Interviewer: How does the starting minibinder sit on its target, 50S ribosomal protein L29 from a Gallionellaceae bacterium?

Target: MNIAEEIKTVTAEELSAAFVESRLKFTKGYGLLTALQKPVIRRALELHALSIRYRQRDQNGEPAPMKRAA

Starting design: MKEEEIIEFLRKEAKKFFSKERVKEFEKALDFHEKKGSKMLEKVIEILGEALGSEEDGEFVSIILIDVVINEYKYELKN

Designer: Every structure and binding outcome here is computed, not measured. The binder's third and fourth helices cover a hydrophobic patch that includes target Leu24, Val40, Ile41, Ala44 and Leu47. Around it, acidic binder residues pair with target Arg23, Lys28, Lys38 and Arg43. Each candidate carries swaps in the binder and is compared with the parent, the best design so far.

Interviewer: Is binding stronger or weaker with Phe18→Tyr, Met40→Leu and Ile64→Tyr?

Designer: Weaker, by prediction. Binder Leu40 keeps target Leu47 but misses Ser51 and Tyr54, which methionine reaches. In helix four, binder Tyr64 trades target His48 for Phe19 and Ser22, while the binder's loop residue Tyr18 only grazes target Arg23. Lost packing may be the cost.

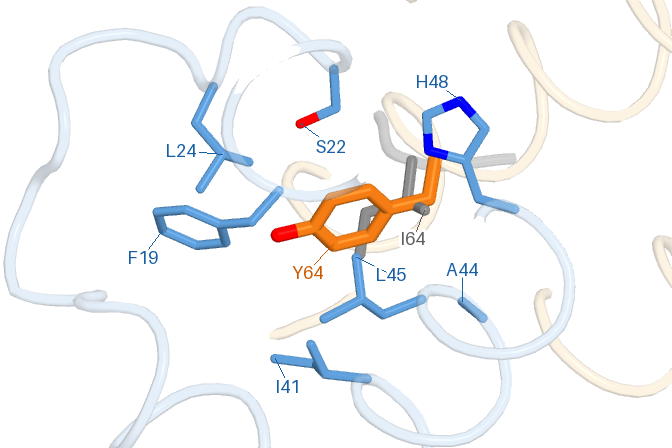
Ile64→Tyr near target Phe19, Leu24 and His48, with the old side chain gray, the new orange and target residues blue. Only one of the repeated predictions is pictured each time, with dashes for its possible hydrogen bonds; the description keeps to bonds found in a majority of the models.

Interviewer: Would it bind better or worse after Lys39→Glu, Glu50→Lys and Glu72→Ala?

Designer: Far worse, the prediction suggests, with no reliable placement. Binder Lys39 and Glu72 are peripheral, but Glu50 pairs with target Arg43, so lysine there plausibly turns attraction into repulsion.

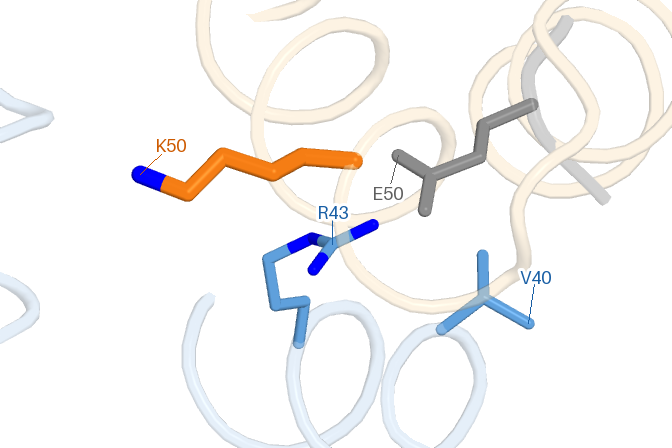
Glu50→Lys by target Val40 and Arg43, with the candidate laid onto the parent's pose.

Interviewer: Does the candidate with Lys39→Leu, Val44→Ile and Tyr75→Lys outperform the parent?

Designer: No, it is predicted to underperform badly, and its position is uncertain. Binder Tyr75 rests against target Tyr54 and Arg55, where a positive lysine may be unwelcome, though the other swaps could contribute.

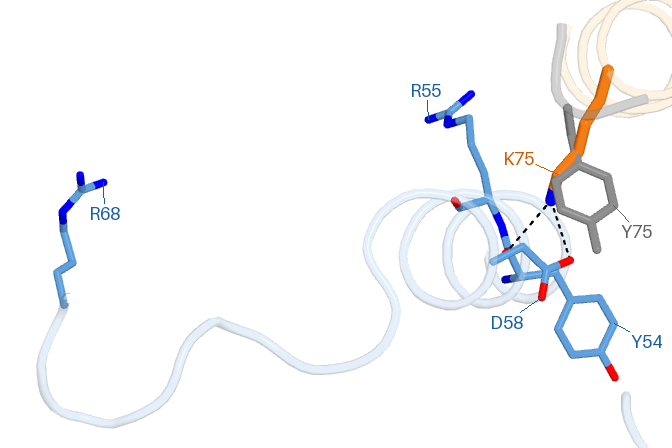
Tyr75→Lys beside target Tyr54 and Arg55.

Interviewer: Any binding penalty from Phe18→Tyr, Lys43→Asp and Ile64→Gly?

Designer: Yes, a large predicted one, and no convincing complex emerges. In the parent, binder Lys43 meets target Ile3 and Leu47, and binder Ile64 sits among target Leu24, Ala44, Leu45 and His48. Glycine would empty that central spot and could loosen the helix.

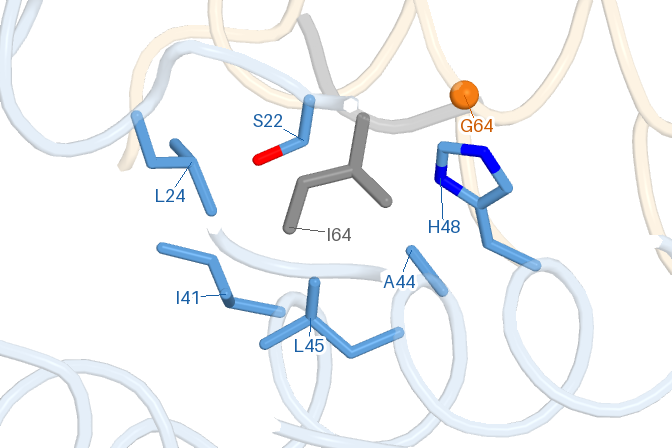
Ile64→Gly among target Leu24, Ala44, Leu45 and His48.

Interviewer: Pick the word for Lys16→Glu with Ile47→Leu: stronger or weaker?

Designer: Neither; predicted binding is about equal. Binder position 16 makes no lasting contact. Binder Leu47, in helix three, keeps target Arg43 and Ala44 and exchanges target Leu47 for Val40, apparently an even hydrophobic trade.

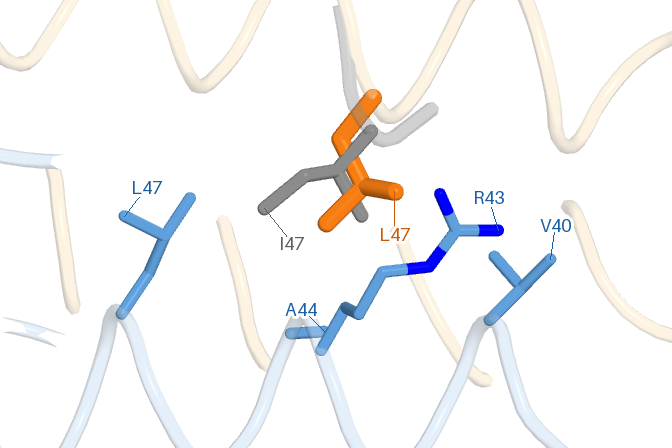
Ile47→Leu facing target Val40, Arg43, Ala44 and Leu47.

Interviewer: Better or worse after Val44→Ala, Val61→Ala and Asp67→Asn?

Designer: Neither, binding is expected to be similar. Binder Ala61 gives up most of valine's packing, and binder Asn67 keeps target His48 but loses the salt bridge to Arg23. New contacts elsewhere with target Ile3 and Ser51 may compensate.

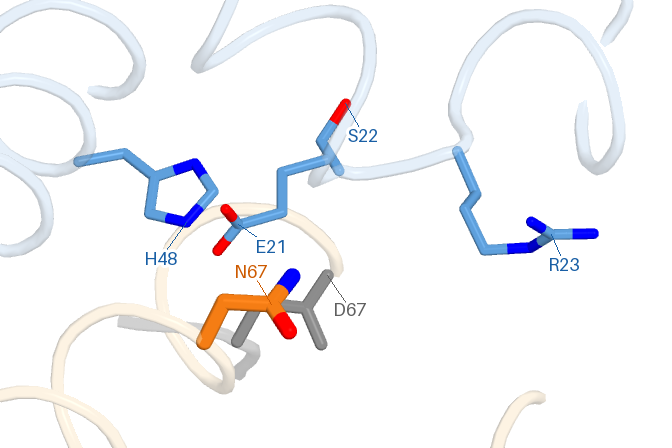
Asp67→Asn near target Arg23 and His48.

Interviewer: Do Phe18→Leu and Lys78→Asn beat the parent?

Designer: No, they are predicted to perform alike. The binder's loop lets go of target Arg23, while binder Asn78, at the end of helix four, gains a hydrogen bond to target Asp58. Perhaps these cancel, or neither matters much.

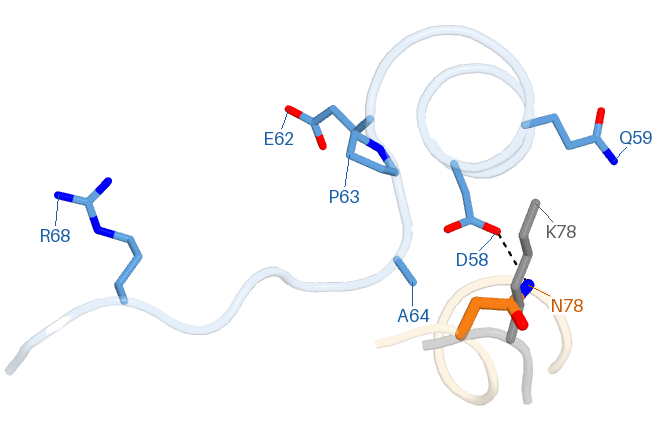
Lys78→Asn near target Asp58, Pro63 and Ala64.

Interviewer: Is there a cost to Glu50→Lys, Ala51→Pro and Asn71→Pro?

Designer: Yes, a heavy computed cost, with no dependable pose. Proline lacks the backbone hydrogen a helix needs, so both contact helices may distort. The swaps also remove side chains that bond to target Arg43, His48 and Arg55.

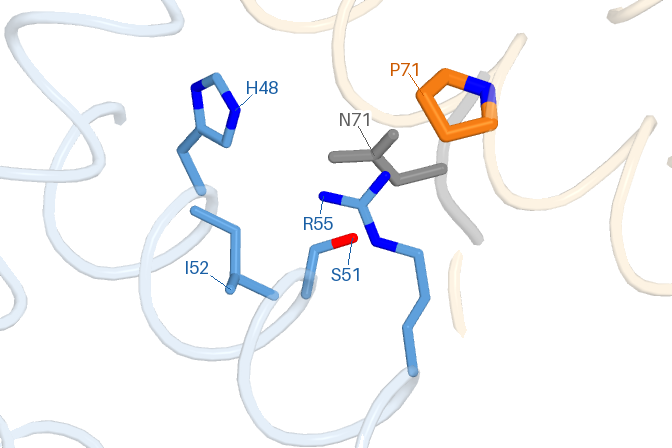
Asn71→Pro opposite target His48, Ser51 and Arg55.

Interviewer: Stronger or weaker with Ala51→Gly, Glu59→Tyr and Lys78→Leu?

Designer: Weaker, as modelled. Binder Gly51 hardly reaches target Val40, binder Tyr59 loses the salt bridge to target Lys28, and binder position 78 stays marginal. Glycine's flexibility may also unsettle helix three.

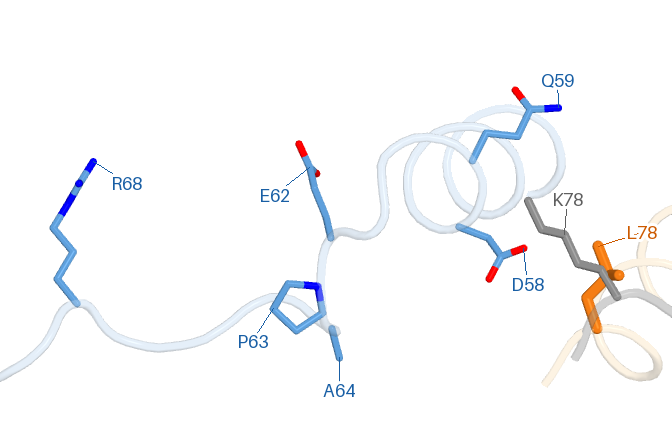
Lys78→Leu near target Asp58, Pro63 and Ala64.

Interviewer: Would it bind better or worse after Phe18→Ser, Glu50→Asp and Glu59→Lys?

Designer: Neither, predicted binding is similar. Binder Asp50 is shorter but still pairs with target Arg43. Binder positions 18 and 59 both lose their contacts, suggesting that those are dispensable and that the lost bridge alone doesn't explain the previous candidate.

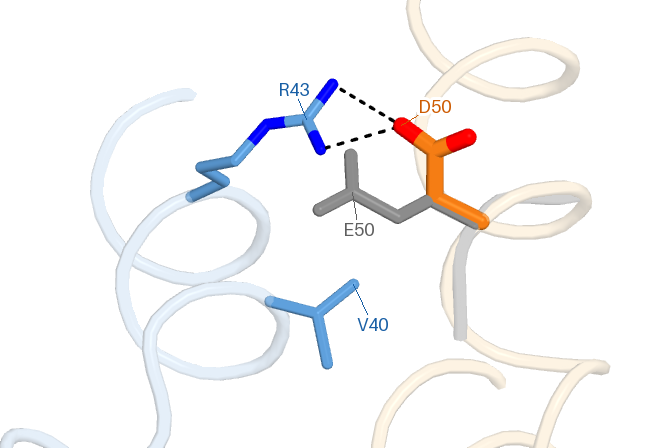
Glu50→Asp beside target Val40 and Arg43.

Interviewer: Does Phe60→Val with Tyr75→Thr outperform the parent?

Designer: Yes, it is predicted to, and it becomes the parent. Binder Val60 reaches target Leu24, Lys28, Tyr30 and Ile41 just as the ring does. Binder Thr75 keeps target Tyr54 and hydrogen-bonds to the backbone of target Arg55. Smaller side chains may seat helix four better, but neither swap can take sole credit.

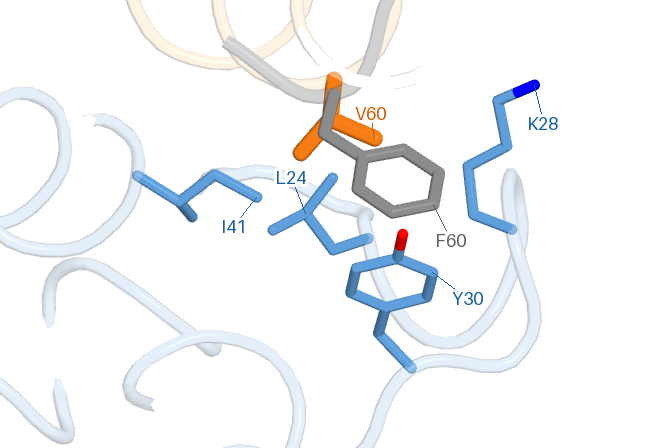
Phe60→Val among target Leu24, Lys28, Tyr30 and Ile41.

Interviewer: Any penalty from Val44→Ala, Glu55→Lys and Asp67→Asn?

Designer: None; it's a predicted bonus, and all three carry forward. Their own contacts don't explain it: binder position 44 still brushes target Leu47, 55 stays clear, and 67 still meets target His48. Binder Glu56 gains packing with target Tyr30, while binder Thr75 loses its hydrogen bond. Two of these swaps appear in an earlier neutral candidate, but its parent differs, so binder Lys55 isn't isolated.

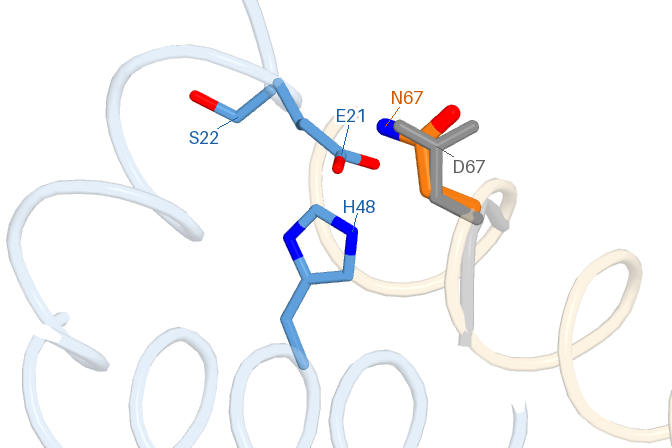
Asp67→Asn near target Glu21, Ser22 and His48.

Interviewer: Which word fits Ala44→Asp, Leu65→His and Lys78→Gln: stronger or weaker?

Designer: Far weaker, by prediction. Binder His65 loses leucine's contact with target Ala44, binder Gln78 sits clear, and packing with target Ile3, Leu47 and His48 thins elsewhere. Polar side chains at binder positions 44 and 65 may disturb how the two helices fit together.

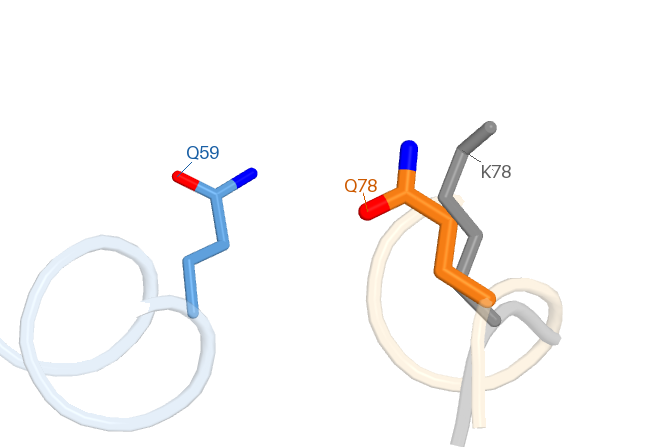
Lys78→Gln near target Gln59, with the parent laid onto the new pose.

Interviewer: Better or worse after Glu3→Arg, Lys24→Glu and Phe32→Tyr?

Designer: Neither, expected binding is much the same. All three lie in the binder's first two helices, without consistent target contact before or after.

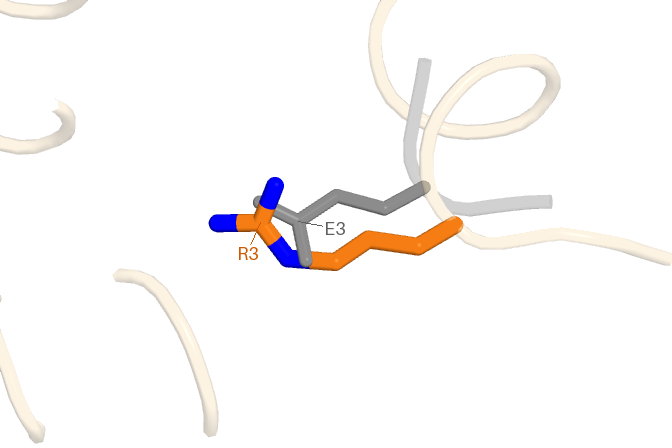
Glu3→Arg, with no target residue close enough to draw.

Interviewer: Do Glu50→Ala and Asn71→Glu outdo the parent?

Designer: No, they underperform in the prediction. Binder Ala50 cannot pair with target Arg43. Binder Glu71 gains a salt bridge to target Arg55, but gives up hydrogen bonding to target Ser51 and approaches the like-charged target Glu21. The new bridge seems insufficient compensation.

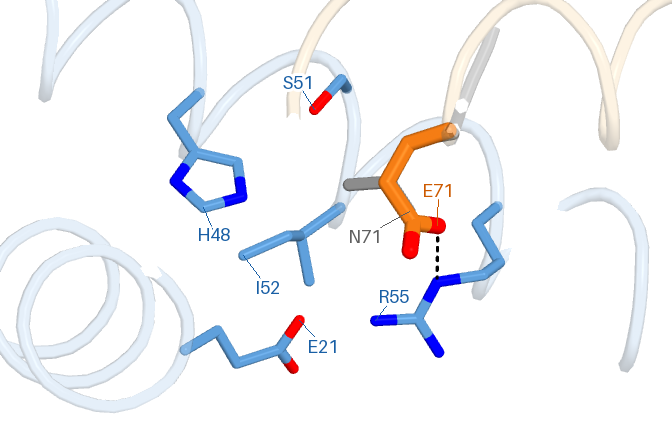
Asn71→Glu near target Glu21, Ser51 and Arg55.

Interviewer: Any penalty from Ala44→Ile, Glu56→Asp and Ile63→Val?

Designer: Yes, a modelled penalty. Binder Glu56 bonds to target Lys28 and Tyr30, and aspartate holds neither. Binder Val63 keeps target Leu24 but loses Lys28. Both are one carbon shorter, so reach may matter. Binder Ile44 still only skims target Leu47.

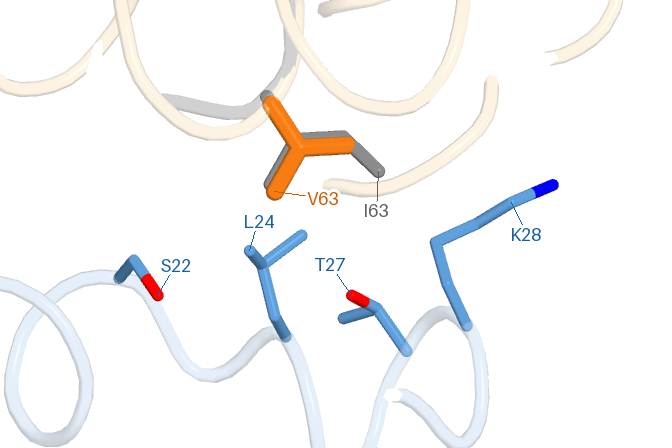
Ile63→Val beside target Leu24 and Lys28.

Interviewer: Stronger or weaker with His33→Leu, Leu52→Ile and Ile64→Leu?

Designer: Stronger, by prediction, making this the parent. Binder Leu64 keeps isoleucine's neighbours, binder Val68 adds target Ser51, and binder Thr75 regains its backbone hydrogen bond. Leucine suits helices and may fit better, though binder positions 33 and 52, off the interface, could help through the fold.

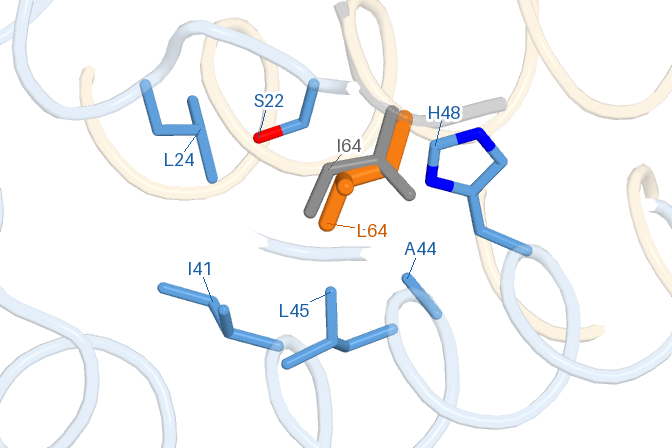
Ile64→Leu among target Leu24, Ala44, Leu45 and His48.

Interviewer: Would it bind better or worse after Glu56→Val, Leu64→Phe and Asn79→Asp?

Designer: Far worse, the prediction indicates. Binder Val56 touches target Ile41 but forfeits the bonds to Lys28 and Tyr30. Binder Phe64 loses target His48, as tyrosine does there, suggesting that rings fit poorly. The binder's terminal Asp79 also puts negative charge near target Asp58.

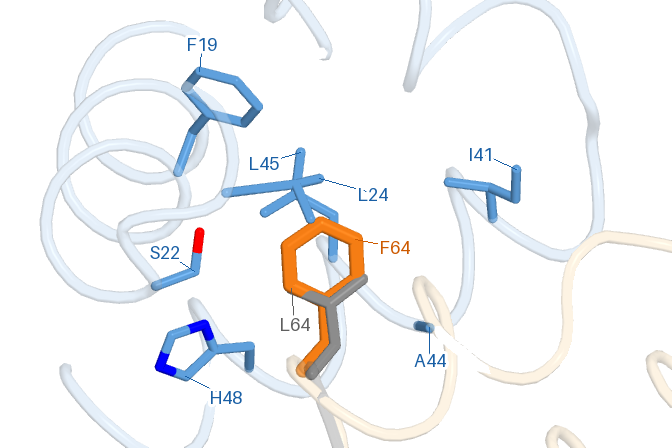
Leu64→Phe near target Ser22, Leu24 and His48.

Interviewer: Which design comes out best overall?

Designer: The one carrying His33→Leu, Val44→Ala, Leu52→Ile, Glu55→Lys, Phe60→Val, Ile64→Leu, Asp67→Asn and Tyr75→Thr. It is predicted to bind far better than the start, with a confidently modelled interface.

Final design: MKEEEIIEFLRKEAKKFFSKERVKEFEKALDFLEKKGSKMLEKAIEILGEAIGSKEDGEVVSILLINVVINEYKTELKN

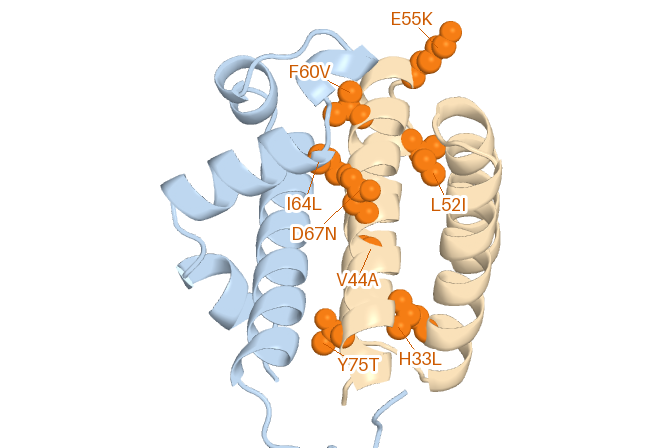
The final complex, target pale blue and binder pale orange, with side chains that differ from the start as orange spheres.

Interviewer: So what does this target want from a binder?

Designer: The predictions favor an aliphatic centre: binder Val60, Ile63, Leu64, Leu65 and Val68 on helix four, supported by Met40 and Ile47 on helix three. Around it, they favor an acid at binder position 50 for target Arg43, a full-length glutamate at 56 for target Lys28 and Tyr30, and neutral polar side chains at 67, 71 and 75 along target His48, Ser51 and Arg55.

Because the swaps come in groups, these preferences are inferences. On the binder, the predictions argue against rings or glycine at 64, lysine at 50 or 75, polar residues at 44 and 65, proline or glycine within the contact helices, and acids near target Glu21 or Asp58.